# Reshaping a minibinder against a GntR regulator

The target was a GntR family transcriptional regulator from Bacillota, possibly one domain of it.

Target sequence: MFRIDQRNSTPIYQQLVQEVKEAILKGLLRPSERLPSVRELAVQLTINPNTIQKSYQELERQGIIENLQGKGTFVAEHYRPTKDRERLSILKDDLRRILVDAHYLGLNEDELLRMVEQLLTELKMGEDNR

Starting binder sequence: SPDRTRVVFLEIRFDILVRNNPSKPAFERLLRAFRRALRRLRRRFRRSGLSPRLVDEAEERGREYERRFEAQ

Computed backbone of the complex, before any changes:
């Protein structure tokens, strides 16, 4: 599962956002589970606190985590989508781009659907595989 | 549990670190922190009467992280 991607230009804060979302999807981080503070996580991971702060702010904006004043930061008890139509539109544009790239890589429809099924299976490797 | 959550975030850090061409000192520091966190988690599982299987699996992933880093 360990991959090396020499072309990774994605900002570190976005990589952290993605990794946290995948951990929640896979059930490694549970709803209502307490997360480390920005300061604690920065020390633990040796990552600039501003990067952690930016990641937590984005996760909170998306409704993935909640900061409860005086109590800390938690995985949201149930997912609350931000109802962000702009993000849905961006998602569709990204998918269109991926499909066009897949065509120029020579993938036929069956191969593409199999790839999607494999990725969905990998992402659902949580406690009850849902 | 704070001990389990710490392990999850350290594994996240390994994934990010590898994708961003890590220095050897940064990798070794993270590996030491990960092993320390796993020791704490193992003690917690033992005290609770829980099987250490999840800890054993995480330790094996730690060895895999090390092998892949050294193969770079």
């Amino acid at each position: 599962m360990f991959r090396i991607d020499q072309r990774n230009s994605t900002p570190i804060y976005q990589q952290l956002v993605q990794e946290v979302k995948e951990a929640i999807l896979k059930g490694l981080l549970r709803p209502s589970e307490r997360l480390p503070s920005v300061r604690e996580l920065a020390v633990q991971l040796t990552i600039n606190p501003n990067t952690i702060q930016k990641s937590y702010q984005e996760l909170e904006r998306q409704g993935i985590i909640e900061n409860l004043q005086g109590k800390g930061t938690f995985v949201a008890e149930h997912y609350r989508p931000t109802k962000d139509r702009e993000r849905l539109s961006i998602l569709k544009d990204d998918l269109r781009r991926i499909l066009v790239d897949a065509h120029y890589l020579g993938l036929n429809e069956d191969e593409l659907l199999r790839m999607v099924e494999q990725l969905l299976t990998e992402l659902k490797m949580g406690e009850d595989n849902r | 549990s704070p001990d389990r959550t710490r392990v999850v975030f350290l594994e996240i850090r390994f994934d990010i670190l590898v994708r961003n061409n890590p220095s050897k000192p940064a990798f070794e520091r993270l590996l030491r922190a990960f092993r320390r966190a796993l020791r704490r988690l193992r003690r917690r599982f033992r005290r609770s009467g829980l099987s250490p299987r999840l800890v054993d699996e995480a330790e094996e992933r730690g060895r895999e992280y090390e092998r892949r880093f050294e193969a770079q």

Nothing was tested in the laboratory: all structures and effects on binding described here are computed predictions.

## Round 1

Alanine in place of Leu10, in the binder's first helix, scored about level with the starting design. Leucine had rested against the target's Gln44, which alanine hardly reached, so that contact seemed dispensable. The starting design remained the parent, meaning the best design so far.

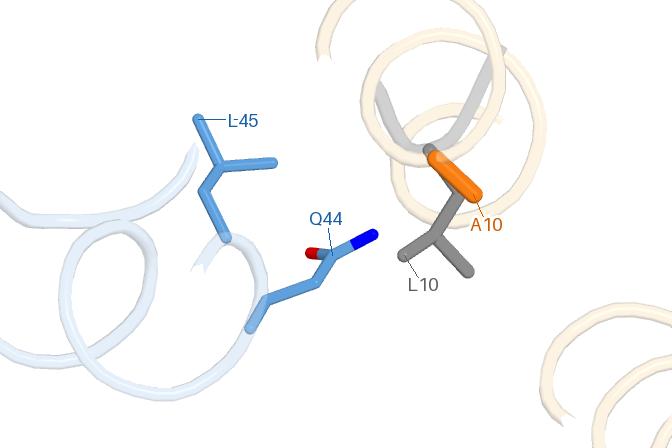
Alanine in place of Leu10 near target Gln44 and Leu45, with the old side chain gray, the new one orange and target residues blue. Here and below, any dashes link polar atoms that lie close in one sampled model; the discussion ignores those that don't recur across predictions.

## Round 2

With valine in place of Thr5, the binder ranked higher and became the parent. Threonine had hydrogen-bonded to the target's Glu33; valine instead packed against Leu29, Glu33 and Pro36. The two side chains are similar in shape, so this largely greasy patch apparently preferred a methyl group to a hydroxyl.

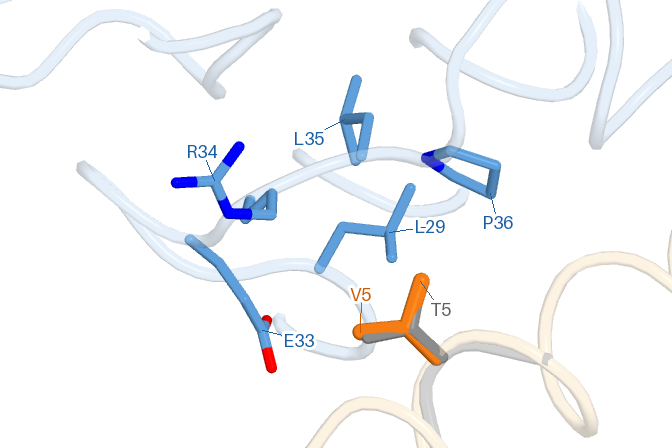
Valine in place of Thr5, with target Leu29, Glu33 and Pro36.

## Round 3

Glutamate in place of Leu10, valine in place of Ile12 and glutamate in place of Arg19 together scored far below the parent. No reliable binding arrangement emerged. Binder Arg19 had formed a salt bridge with target Glu19, so reversing its charge may have introduced repulsion. Shortening binder Ile12, which had lain against target Glu19 and Val20, could also have contributed.

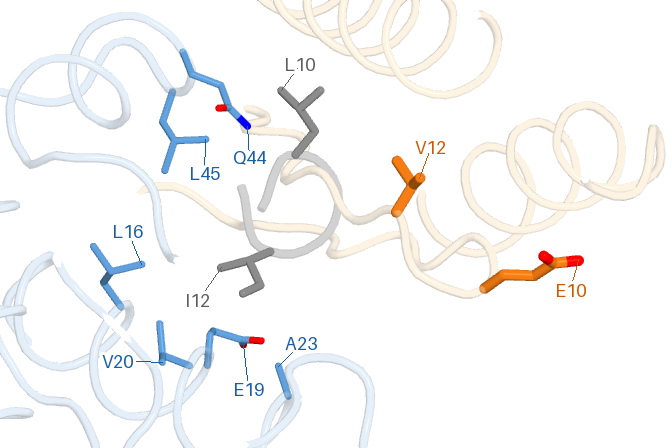
Valine in place of Ile12 and glutamate in place of Leu10, overlaid on the parent's pose near target Glu19, Val20 and Gln44.

## Round 4

A variant with aspartate in place of Leu10 and lysine in place of Ile12 ranked far lower, and its position on the target was uncertain. Both replacements put charges where hydrocarbon had met the target, at Gln44 and at Glu19 and Val20 respectively. Burying a charge is costly, which may explain why position 10 accepted alanine yet this pair fared poorly.

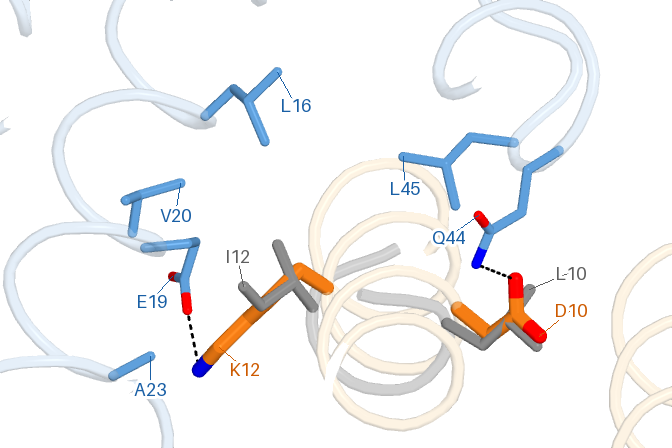
Lysine in place of Ile12 and aspartate in place of Leu10, with target Glu19, Val20 and Gln44.

## Round 5

Phenylalanine in place of Arg6, arginine in place of Ile16 and histidine in place of Arg19 scored far below the parent. The binder shifted, with Phe6 lying against the target's Pro36, Glu40, Leu41 and Gln44. Binder Arg16 took over the salt bridge to target Glu19, while His19 found no lasting partner. Gone was the isoleucine's packing against target Ile12, Gln15 and Leu16, a loss the relocated salt bridge may not have repaid.

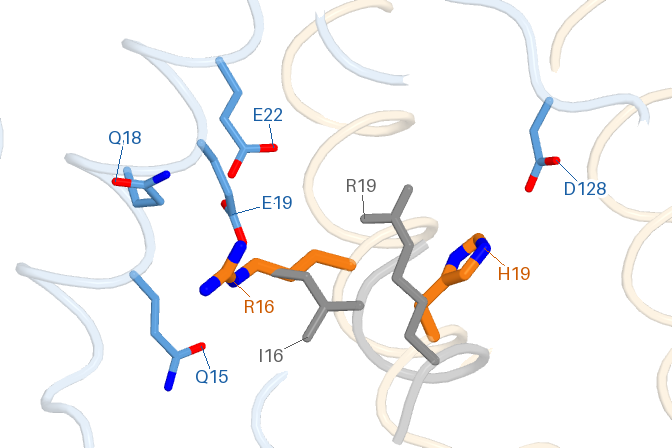
Arginine in place of Ile16 and histidine in place of Arg19 near target Gln15 and Glu19, with the old binder overlaid on the new pose.

## Round 6

Methionine in place of Arg6, leucine in place of Ile16 and aspartate in place of Glu70 ranked higher, and all three were carried forward. Arg6 had touched the target's Gln44 and hydrogen-bonded to it through the backbone; methionine spread across Pro36, Glu40, Leu41 and Gln44. Binder Leu16 stayed against target Gln15 and Leu16, while position 70, in the third helix, had no lasting target contact either way. Binder Phe9 and Leu10 also reached target Leu45, and Arg13 gained a hydrogen bond to the backbone of target Thr46.

Broader nonpolar packing plausibly helped, but methionine cannot take sole credit. Phenylalanine had reached the same residues in round 5, in a variant that fared much worse.

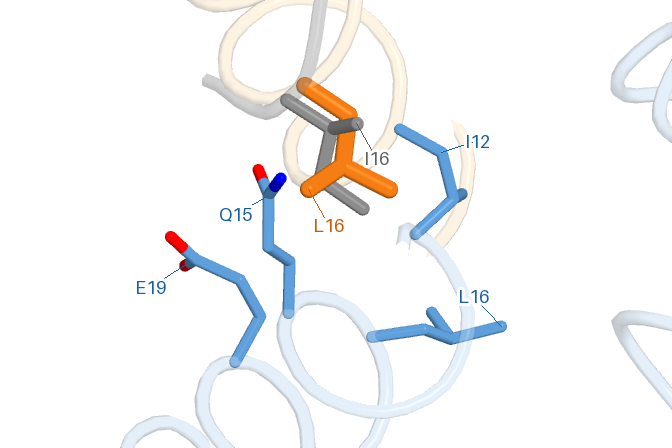
Leucine in place of Ile16, with target Ile12, Gln15, Leu16 and Glu19.

## Round 7

In the second helix, isoleucine in place of Leu30 and glycine in place of Arg40 scored far below the parent. Leucine had grazed the target's Gln44, whereas isoleucine packed against Leu45; neither residue at binder position 40 held a target contact. Binder Met6 lost touch with target Glu40. These small changes hardly explain the drop, though glycine may have weakened the helix.

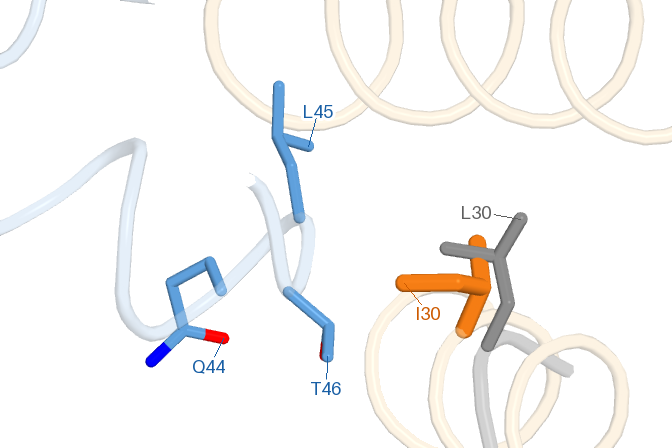
Isoleucine in place of Leu30, with target Gln44, Leu45 and Thr46.

## Round 8

The binder ranked lower with alanine in place of Val8, tyrosine in place of Leu10 and lysine in place of Arg29. Alanine still met the target's Leu28 and Leu29, and lysine, like arginine, only brushed Thr46. Tyrosine kept the contact with target Leu45 and added hydrogen bonds to Gln44. However, binder Val5, Met6 and Phe9 lost contact with target Leu29, Glu40 and Val20 respectively, which perhaps outweighed the new bonds.

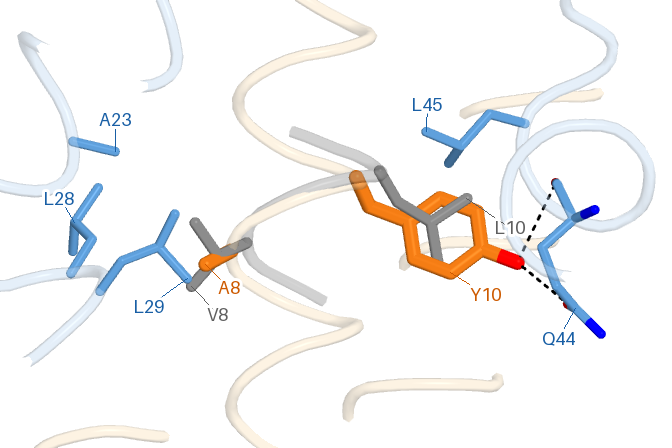
Alanine in place of Val8 and tyrosine in place of Leu10, with target Leu28, Leu29, Gln44 and Leu45.

## Round 9

Isoleucine in place of Val5, with lysine in place of both Arg13 and Arg19, scored far below the parent. Isoleucine met the same target residues as valine, and Lys19 preserved the salt bridge to target Glu19. Lys13 kept the packing against target Leu45 and Ile47 and the hydrogen bond to Leu45's backbone, but lost the bond to Thr46. That alone seems too little to explain so large a fall.

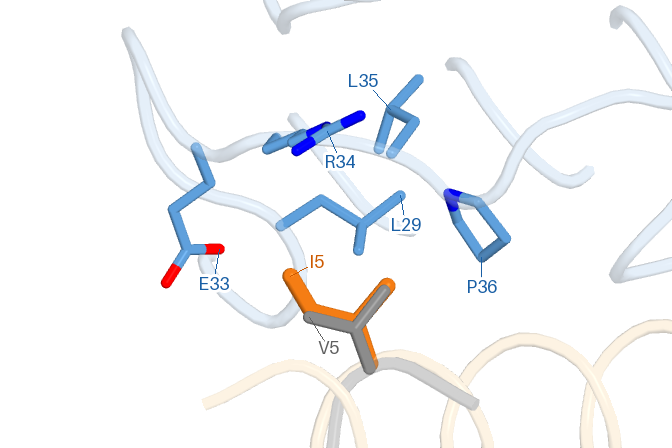
Isoleucine in place of Val5, with target Leu29, Glu33 and Pro36.

## Round 10

Glutamine in place of Met6, methionine in place of Phe9 and glutamate in place of Leu16 ranked far lower. The complex could not be modelled with confidence. Phe9 had sat among the target's Val20, Leu29, Leu35, Pro36, Leu41 and Leu45. Removing its ring while making two other contact residues polar probably undermined the hydrophobic center of the interface.

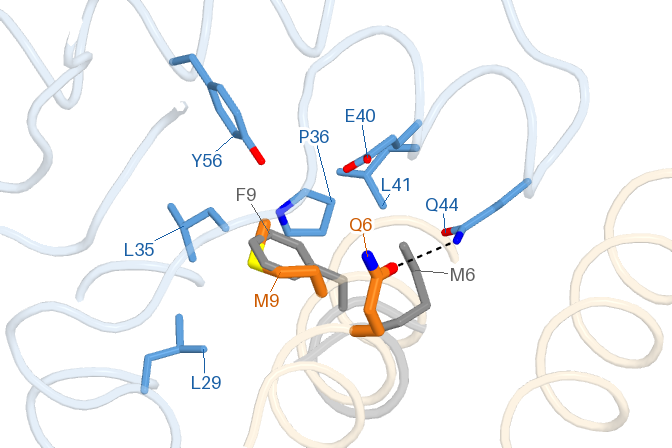
Methionine in place of Phe9 and glutamine in place of Met6, with target Leu29, Leu35, Pro36, Leu41 and Gln44.

## Round 11

Alanine in place of Tyr65, in the third helix, scored far below the parent. Neither side chain held a target contact, yet binder Asn20 lost its contacts with target Ile12 and Gln15, and Arg13 its bond to Thr46. The tyrosine may have supported the binder's own fold, positioning the first helix indirectly.

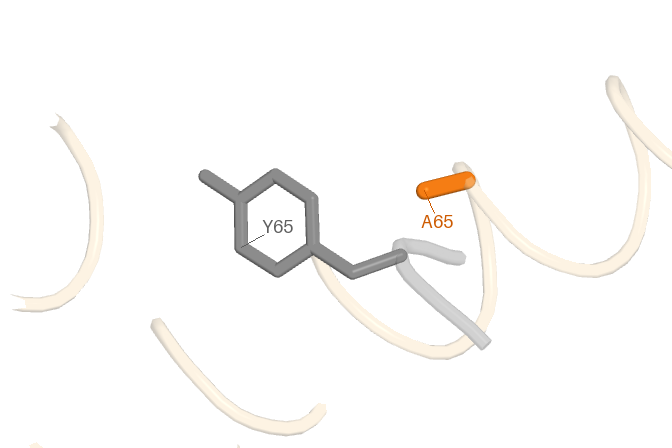
Alanine in place of Tyr65, with no target residue close enough to draw.

## Round 12

With aspartate in place of Arg4, the design ranked far lower and had no dependable docked structure. Arginine had hydrogen-bonded to the backbone of the target's Leu28 and formed a salt bridge with Glu33, despite lying near the positive Arg30. A short, negative side chain probably forfeited both interactions and repelled Glu33.

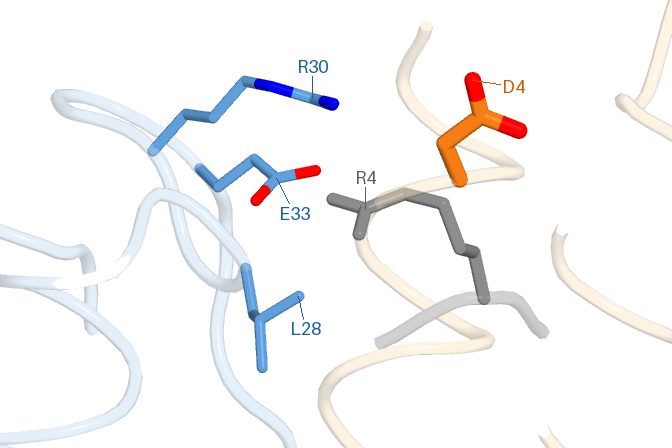
Aspartate in place of Arg4, overlaid on the parent's pose near target Leu28, Arg30 and Glu33.

## Round 13

Glutamine in place of Asn20 scored far below the parent. Asparagine had packed against the target's Ile12 and hydrogen-bonded to Gln15; glutamine only skimmed these and Asn8. Binder Arg13 also lost its bond to target Thr46. The amide was unchanged, so one extra methylene apparently carried it out of position.

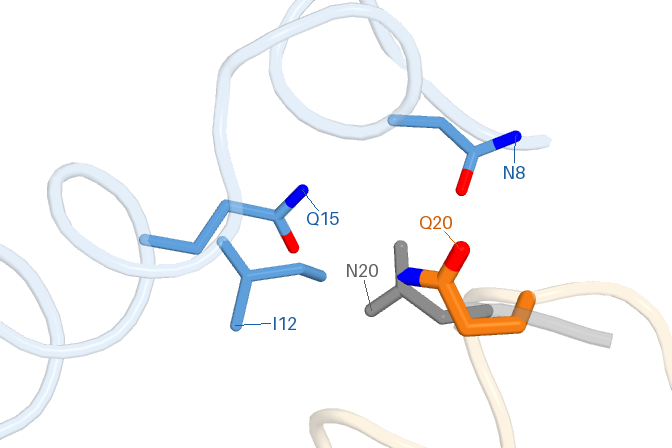
Glutamine in place of Asn20, with target Asn8, Ile12 and Gln15.

## Round 14

Glycine in place of Ala33 and alanine in place of Ser48, both in the second helix, ranked far lower. Ala33's faint contact with the target's Gln44 disappeared, and position 48 had no lasting contact before or after. Binder Phe9, Arg13 and Asn20 each lost an interaction too. As in round 7, glycine may have loosened a helix that braced the binding face.

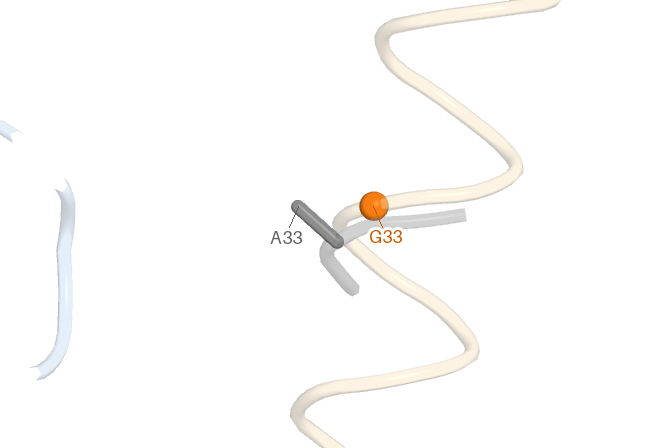
Glycine in place of Ala33, with the old binder overlaid on the new pose and no target residue close enough to draw.

## Round 15

Valine in place of Ile12 and histidine in place of Arg13 scored far below the parent. Valine kept contact with the target's Glu19 but not Val20. Histidine touched only Ile47, giving up arginine's packing on Leu45 and its hydrogen bonds to the target backbone. Binder Phe9 also left target Leu29 and Leu35, suggesting that the shorter pair unsettled the central packing.

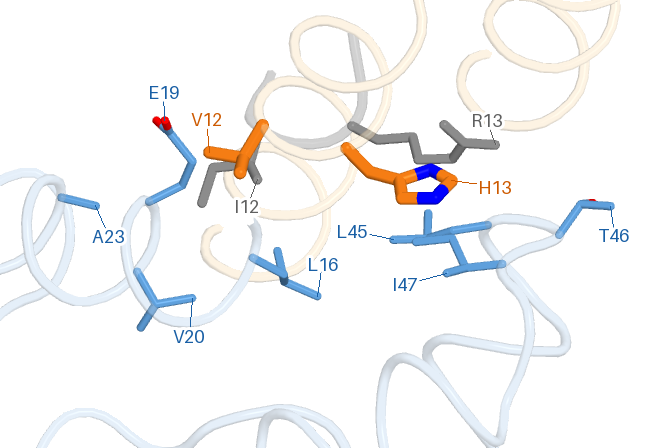
Histidine in place of Arg13 and valine in place of Ile12, with target Glu19, Val20, Leu45, Thr46 and Ile47.

## Round 16

Leucine in place of Arg13 and tyrosine in place of Leu41 ranked higher, and both were kept. Leucine gave up arginine's hydrogen bonds but nestled among the target's Leu16, Leu41, Leu45 and Ile52. Binder Tyr41, in the second helix, just grazed target Gln44, where its predecessor had held no contact. Binder Leu17 now met target Ile47, and Phe9 reached Tyr56 while leaving Leu45.

Filling a hydrophobic pocket, which neither lysine nor histidine had done, seems the likeliest explanation, although neither replacement was tried alone.

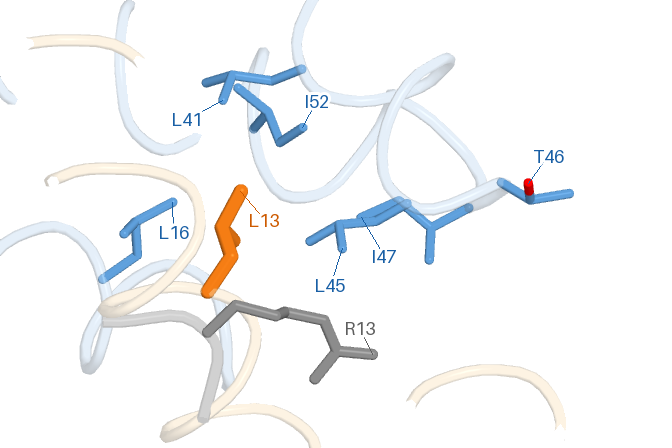
Leucine in place of Arg13, with target Leu16, Leu41, Leu45 and Ile52.

## The final design and the target's preferences

The round 16 design was the best overall, scoring far above the start with a confidently predicted interface. It carried Val5, Met6, Leu13, Leu16, Tyr41 and Asp70.

Final binder sequence: SPDRVMVVFLEILFDLLVRNNPSKPAFERLLRAFRRALRRYRRRFRRSGLSPRLVDEAEERGREYERRFDAQ

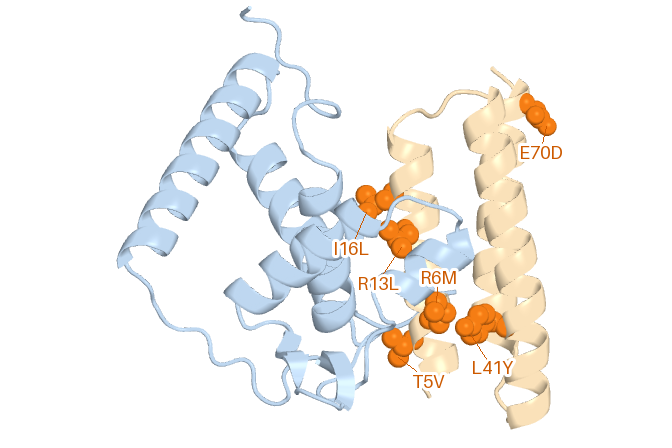
The final complex, with the target pale blue, the binder pale orange and side chains that differ from the start as orange spheres.

The predictions favor a first helix with a hydrophobic face. Binder Phe9 sits centrally, among target Val20, Leu29, Leu35, Pro36, Leu41 and Tyr56. Around it, they favor valine at binder position 5, methionine at 6, isoleucine at 12 and leucine at 13 and 16, though only valine's benefit was isolated. Position 10 tolerated alanine.

At the ends of this face, the predictions favor precisely placed polar groups: binder Arg4 for target Leu28 and Glu33, Arg19 for target Glu19, and Asn20 for target Gln15. Behind it, they favor keeping binder Tyr65 and an intact second helix, which finally lay against target Gln44 and Leu45.

They argue against acidic residues at binder position 4 and against lengthening Asn20. Less certainly, because these came in combinations, they disfavor an acid at 19, charges at 10, 12 or 16, a shorter side chain at 12, loss of the Phe9 ring and glycine in the second helix.